A binder for this SCP2 domain-containing protein from Pseudomonadota had to cover a chemically mixed surface. The site's strands placed small alanine and serine side chains beside histidines, arginines and a glutamate, while its loops added several aspartates. Covering such a face strips water from polar groups, a cost that packing and new polar partners must repay.

The target sequence: MSLHPELAEHIEQAFPGRLAAPPQVAQDALTLILDNGVMLTVHYAAEDAYSLRWRTGLGPDAAEMGIDTAPTHPELATAPNHLHLDDGRVVPDPVTRVGANAAANLAALVEALLHDPLMKDKTA

The starting design, a 69-residue minibinder that met the site with two helices: NNERKRILRAILRVLRQLRDEVLDILFALIREARRGGASPEINRAIQILYEIMDTLMQMQQEVGRELRQ

Here is the predicted structure of the unmutated complex.
């Protein structure tokens, strides 16, 4: 059972005109290309198990960042979920909450990425 | 130079592919554990795969920074 088709439909409805292409749904992933050049790859297995990774632009050298639920950073206030910054730091996740509705989490992330792909305002 | 950047991009492509493969296996194991198939062996594998995923992300970001210099 995959959440990705439902998530794709939700994002298309929530962000009309902000996707550069139709969402690409695969069995194990959802790919979104935003109109600002962000390429977001979504792996969402459960409300508490997900990996959300994005390239901050279309160029081959664009920085990559991501949010995931790995319990590898238990010291962070938002553990298990955390944000990998483009400079390699791992910081508390300013966007998603483990256990929250997947569509709400993904919509919040898309909104943040349309505003600032590097999340500098949220992680200063 | 162009050759150095070509090599770094190839490394990035490989790291991303590995991360995607690890992630697929990891989420399959998590679903199995939650369906009632949990065991000390499966839980250990899940923990190892989480650590590998985090390491691959860090490596990918390091190579990416080198590319942008």
């Amino acid at each position: 059972m995959s959440l990705h088709p439902e998530l794709a439909e939700h994002i298309e409805q929530a962000f009309p005109g902000r996707l550069a292409a139709p969402p690409q749904v695969a069995q194990d992933a959802l790919t979104l290309i935003l109109d600002n050049g962000v390429m977001l790859t979504v792996h969402y297995a459960a409300e508490d198990a997900y990996s959300l990774r994005w390239r901050t632009g279309l160029g081959p050298d664009a920085a990559e960042m991501g949010i995931d639920t790995a319990p590898t950073h238990p010291e962070l206030a938002t553990a298990p979920n955390h944000l990998h910054l483009d400079d390699g730091r791992v910081v508390p996740d300013p966007v998603t909450r483990v256990g929250a509705n997947a569509a709400a989490n993904l919509a919040a992330l898309v909104e943040a990425l349309l505003h600032d792909p590097l999340m500098k305002d949220k992680t200063a | 130079n162009n050759e150095r950047k070509r090599i770094l991009r190839a490394i990035l492509r490989v790291l991303r592919q590995l991360r995607d493969e690890v992630l697929d296996i990891l989420f399959a194991l998590i679903r199995e554990a939650r369906r009632g198939g949990a065991s000390p062996e499966i839980n250990r594998a899940i923990q190892i795969l989480y650590e590998i995923m985090d390491t691959l992300m860090q490596m990918q970001q390091e190579v990416g920074r080198e590319l942008r210099q």

All structures here were computed, and every verdict on binding was a prediction from the modelled interface, with nothing measured. Each mutant was made from the best design so far, called the incumbent, and compared with it.

## Mutant 1: L23V and Q60I

The binder with L23V and Q60I was predicted to outbind the starting design. On helix 1, L23 had rested against target H43 and S51, and the shorter valine touched H43 and R53. On helix 2, Q60 had hydrogen-bonded to target E64, whereas isoleucine simply lay against it. An exposed hydrogen bond competes with water, so nonpolar contact may have been a good trade, but neither change was tested alone. Both were carried forward.

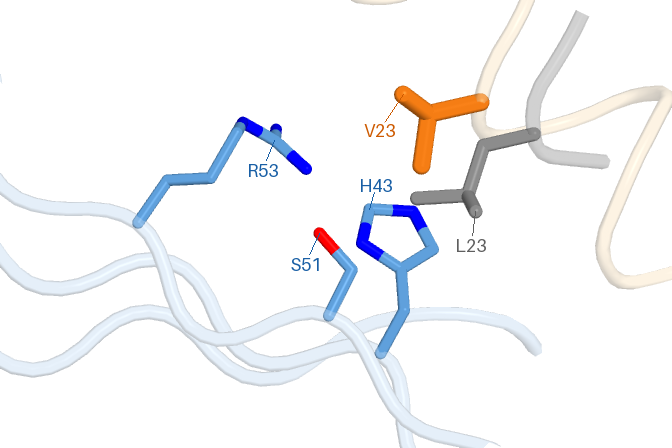
L23V near target H43, S51 and R53, with the old side chain gray, the new one orange and target residues blue. Dashes in these pictures mark polar contacts in a single prediction; some don't hold up in repeat predictions, and the text doesn't count them.

## Mutant 2: R19Y

Adding R19Y was expected to tighten binding. On helix 1, R19 had formed a salt bridge with target E64 while pressing against the similarly positive R53. Tyrosine kept the contact with R53 and hydrogen-bonded to target S51, and binder D20 settled against target H43. Replacing a repelling charge with a neutral ring, a natural partner for arginine, plausibly outweighed the lost bridge. This mutant became the incumbent.

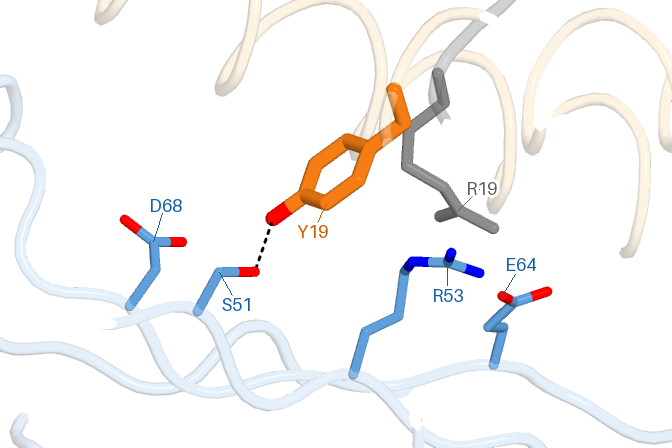
R19Y among target S51, R53, E64 and D68.

## Mutant 3: D24S and D54E

D24S with D54E had no clear effect on predicted binding. Serine on helix 1 replaced a repulsion from target D28 with a hydrogen bond, but gave up the bond to H43. On helix 2, the longer E54 hydrogen-bonded to target H82 and H84 instead of H73, while approaching the negative D68. Each change seemed to pay for what it gained, and neither was kept.

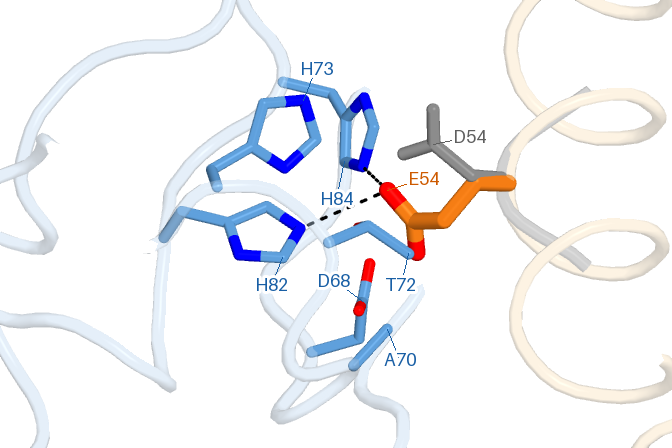
D54E with target D68, T72, H73, H82 and H84.

## Mutant 4: E51G

Against the incumbent, E51G likely tied on predicted binding. E51, on helix 2, had only grazed target T72, and glycine did the same. Glycine tends to destabilize helices, but no cost showed here, and the glutamate had apparently offered the target little. The incumbent stayed.

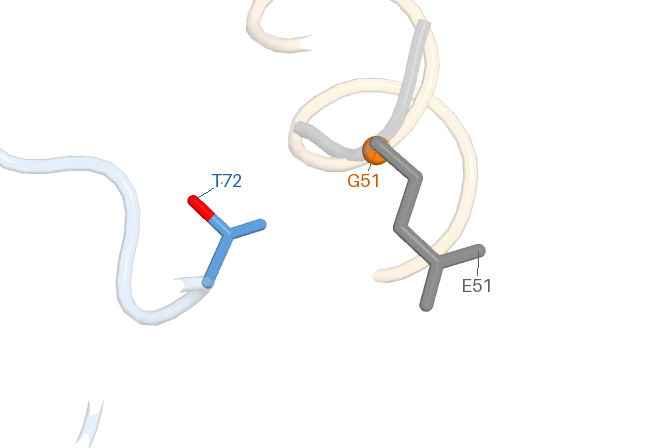
E51G beside target T72.

## Mutant 5: D24S and E51R

The binder with D24S and E51R was predicted to match the incumbent. S24 again hydrogen-bonded to target D28 in place of H43, and R51 remained at the fringe of target T72. Tolerance of a reversed charge, as well as of glycine, suggested that binder position 51 lay outside the working interface. Both changes were dropped.

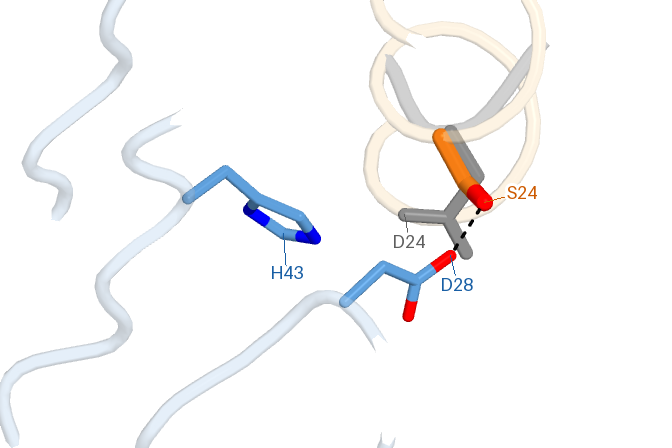
D24S with target D28 and H43.

## Mutant 6: D20R and D54E

Adding D20R and D54E was expected to leave binding about the same. On helix 1, D20 had touched target H43 and formed a salt bridge with R53, while arginine scarcely reached either. E54 repeated its switch to target H82 and H84. The bridge appeared dispensable, perhaps because water served those charges nearly as well. The incumbent stood.

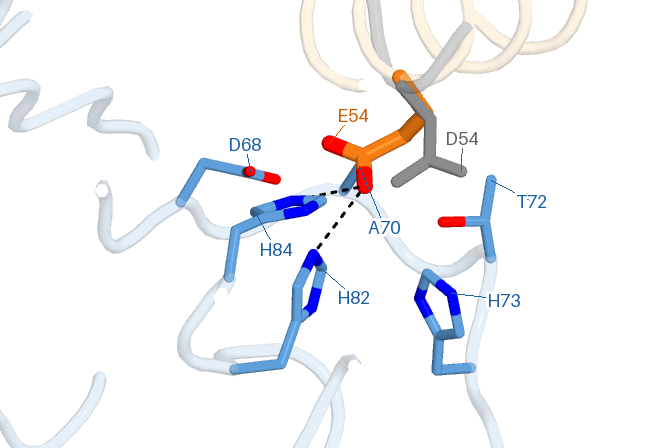
D54E near target D68, A70, T72, H73, H82 and H84.

## Mutant 7: Y19H and M57F

Y19H with M57F made no appreciable difference to modelled binding. Histidine hydrogen-bonded to target R53, replacing tyrosine's packing there and its bond to S51. On helix 2, M57 had nestled against target R53, M65 and H84, and phenylalanine kept these neighbours while adding G66. Both swaps plausibly preserved the essential chemistry, a largely neutral ring at 19 and nonpolar bulk at 57. Neither was adopted.

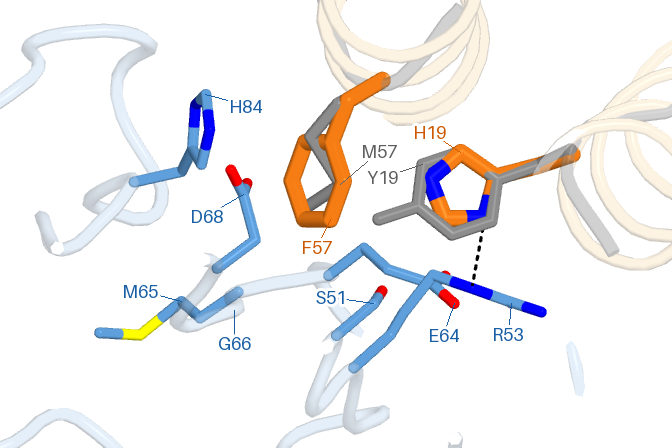
M57F and Y19H with target S51, R53, M65, G66 and H84.

## Mutant 8: V23T and M57Y

Against the incumbent, V23T with M57Y lost heavily on predicted binding. Threonine kept valine's contact with target H43 but not S51. Tyrosine touched the same residues as phenylalanine had, and also hydrogen-bonded to the backbone of target M65 and G66. Each change put a hydroxyl where a nonpolar side chain had packed, and drying those groups may have cost more than the new bonds returned. The blame could not be divided, and both were discarded.

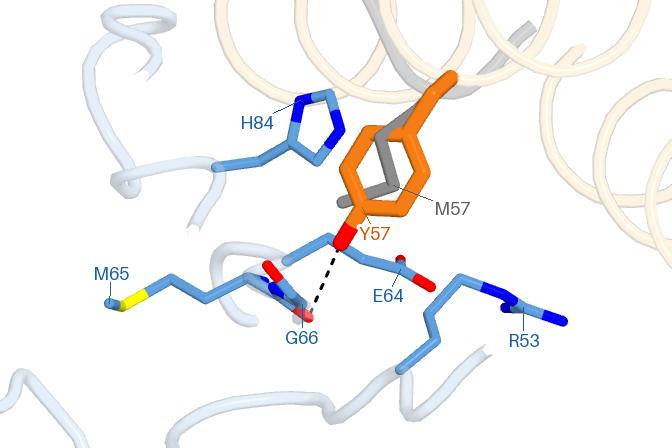
M57Y among target R53, M65, G66 and H84.

## Mutant 9: Y19K and D54S

The binder with Y19K and D54S was predicted to fall far short of the incumbent. Lysine formed a salt bridge with target E64 but abandoned tyrosine's contacts with S51 and R53. Serine hardly reached target T72 and H73, losing aspartate's packing and hydrogen bond, and binder D20 also lost its partners. Thinning the contacts of both helices at once probably explained the result. The pair was rejected.

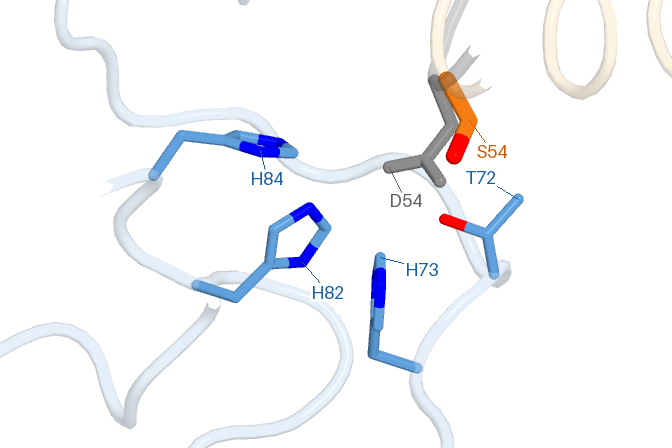
D54S with target T72, H73, H82 and H84.

## Mutant 10: M57F

Adding M57F alone was expected to make binding no different. The ring again covered target R53, M65 and H84 and extended to G66. Methionine apparently filled this space well enough that an extra neighbour brought no benefit, and it was retained.

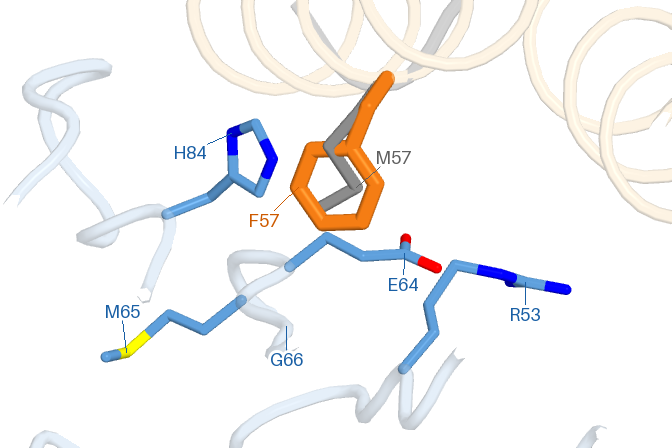
M57F against target R53, M65, G66 and H84.

## Mutant 11: R16E and R34Y

R16E with R34Y greatly weakened predicted binding. These helix 1 arginines had formed salt bridges, R16 with target E64 and R34 with target D48, although R16 also lay near the target's positive R53 and R55. The mutant could not be placed reliably on the target, so its contacts were unknown. Losing two widely spaced charge pairs may have unmoored the helix, though either change could have dominated. Both arginines stayed.

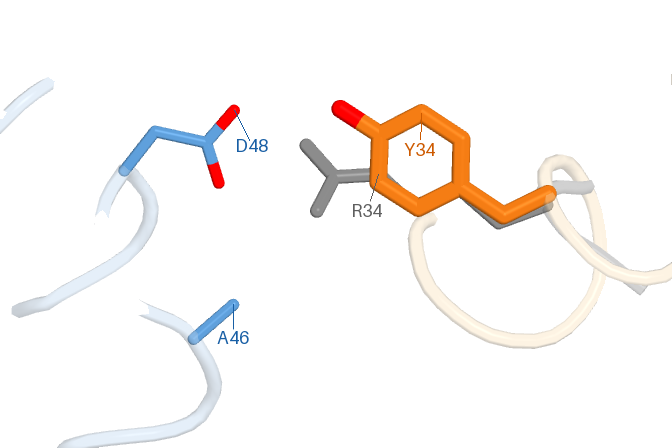
R34Y near target A46 and D48, with the mutant laid onto the incumbent's pose.

## Mutant 12: D54E

Against the incumbent, D54E alone likely tied on computed binding. Aspartate had leaned on target T72 and H73 and hydrogen-bonded to the latter. Glutamate lay against target A70 and T72 and bonded to H82 and H84, but its closeness to D68 may have cancelled any gain. Either acid seemed to suit these histidines, and the binder kept D54.

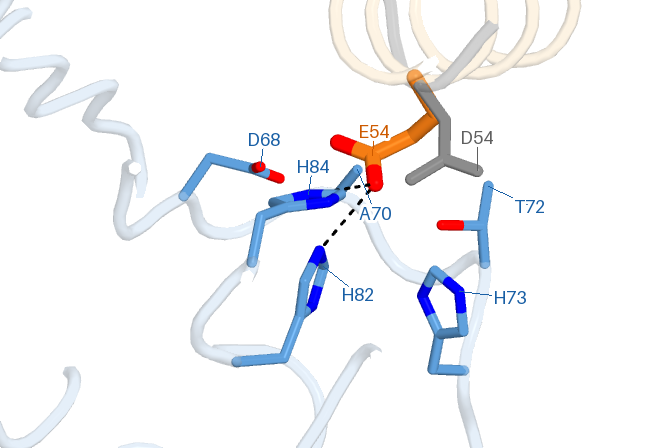
D54E amid target D68, A70, T72, H73, H82 and H84.

## Mutant 13: R9V

The binder with R9V was predicted to equal the incumbent. Early in helix 1, R9 had touched target P60 and paired with D61, whereas valine merely brushed P60. Binder D54 and Q61 gained hydrogen bonds elsewhere while R68 lost one, so the bridge was presumably either minor or compensated. The change was not kept.

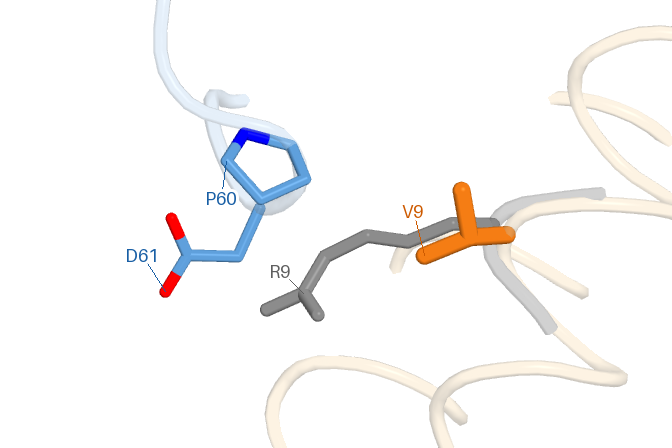
R9V beside target P60 and D61.

## Mutant 14: Y50L and M57N

Adding Y50L and M57N was expected to make binding much weaker. On helix 2, leucine preserved tyrosine's contacts with target A70 and P71. Asparagine still touched target H84 and hydrogen-bonded to R53, but no longer met M65, and binder D20 and D54 lost polar links. A small polar residue in methionine's place was the likelier culprit, although Y50L could not be cleared. Neither went forward.

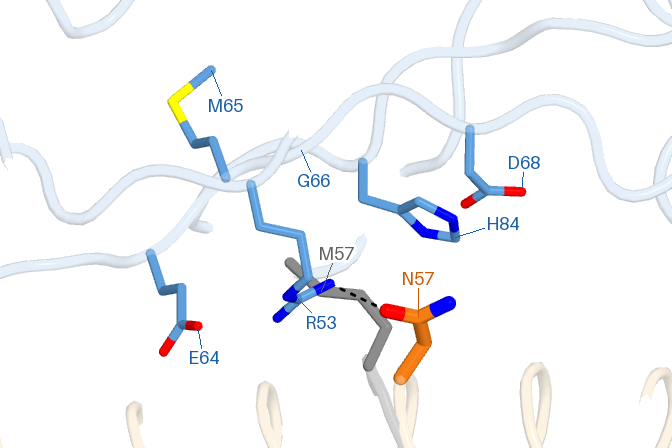
M57N with target R53, M65, D68 and H84.

## Mutant 15: Y19K and D54H

Y19K with D54H weakened modelled binding. Lysine paired with target E64 but put a positive charge back beside R53, much as arginine had in the starting design. Histidine packed against target D68, T72 and H84, hydrogen-bonding to D68 and H84. Those contacts may explain why the loss was milder than when Y19K came with serine at 54. The incumbent remained.

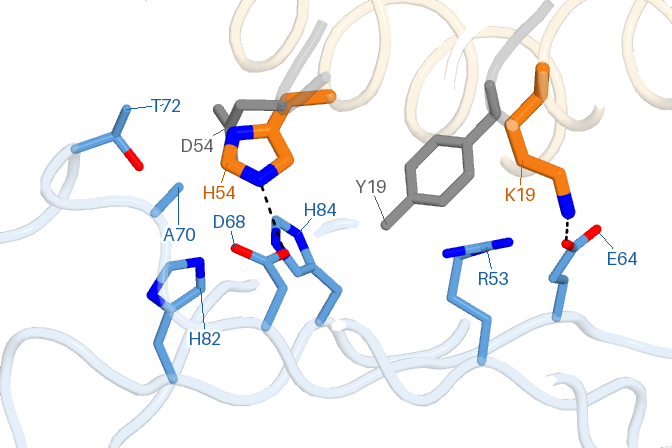
D54H and Y19K with target R53, E64, D68, T72 and H84.

## Mutant 16: R31Y and Q61T

Against the incumbent, R31Y with Q61T likely drew level on predicted binding. On helix 1, R31 had only skimmed target D28 and A45, and tyrosine found no lasting partner. On helix 2, threonine lost glutamine's hydrogen bonds to the backbone of target E64 and L85. The contacts did not clearly explain why that loss was tolerated. Both changes were set aside.

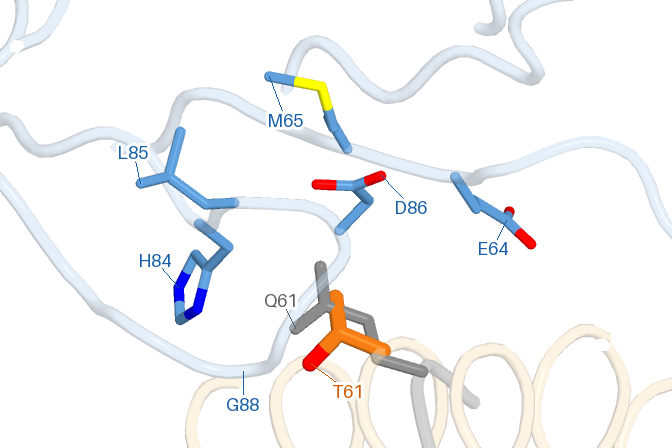
Q61T near target E64, H84, L85, D86 and G88.

## Mutant 17: R9I and L67V

The binder with R9I and L67V was predicted to match the incumbent. Isoleucine kept the contact with target P60 without the salt bridge to D61, and valine, near the end of helix 2, largely withdrew from that same aspartate. This target loop therefore seemed to contribute little. The incumbent was unchanged.

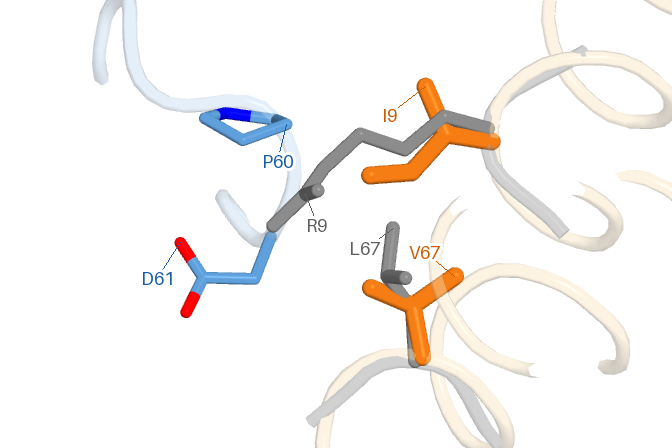
R9I and L67V beside target P60 and D61.

## Mutant 18: A28E and M57F

Adding A28E and M57F was expected to leave binding much as it was. Position 28 on helix 1 had no consistent target contact as alanine or glutamate, and F57 again added target G66 to methionine's neighbours. The tie fitted a change away from the interface combined with one already tolerated. Neither was retained.

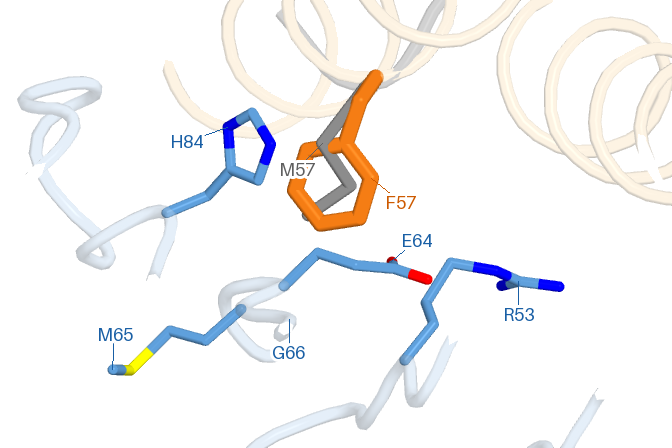
M57F among target R53, E64, M65, G66 and H84.

## The final design and what the target favored

The best design was mutant 2, carrying R19Y, L23V and Q60I. It was predicted to bind far better than the start, and its interface was modelled with confidence.

Its sequence: NNERKRILRAILRVLRQLYDEVVDILFALIREARRGGASPEINRAIQILYEIMDTLMQMIQEVGRELRQ

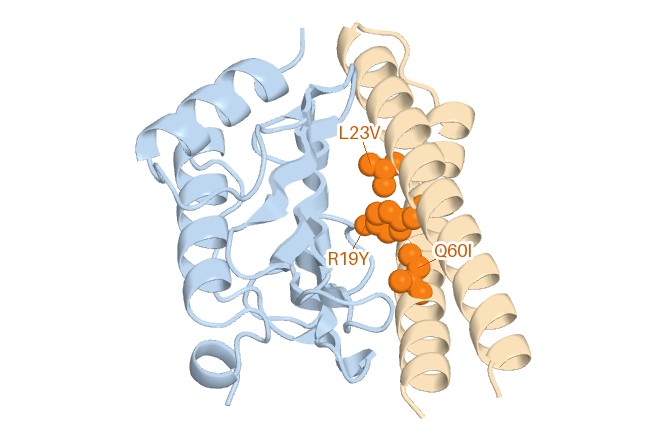
The whole final complex, with the target pale blue, the binder pale orange and the side chains changed by R19Y, L23V and Q60I as orange spheres.

On helix 1, the predictions favored a neutral ring at position 19, beside target S51 and R53. Tyrosine gave the only gain traced to a single change, and histidine was tolerated alongside M57F. Valine at 23, against target H43, and isoleucine at 60 on helix 2, against target E64, were favored as a pair. Binder F27 covered target H43, A45, A49 and Y50 but was never varied.

On helix 2, the predictions favored methionine or phenylalanine at 57, against target R53, M65 and H84, and either acid at 54, facing the target's histidines. Binder positions 9, 20, 24, 28, 31, 51, 61 and 67 accepted the changes tried without evident gain or loss.

The clearest thing to avoid was a positive charge at binder position 19, even when it bought a salt bridge. The predictions also argued against polar groups at 23 and 57, serine at 54, and giving up R16 and R34 together, though these warnings all rested on paired changes. Overall, they favored uncharged packing over the target's strands, flanked by charged and polar partners for its rim.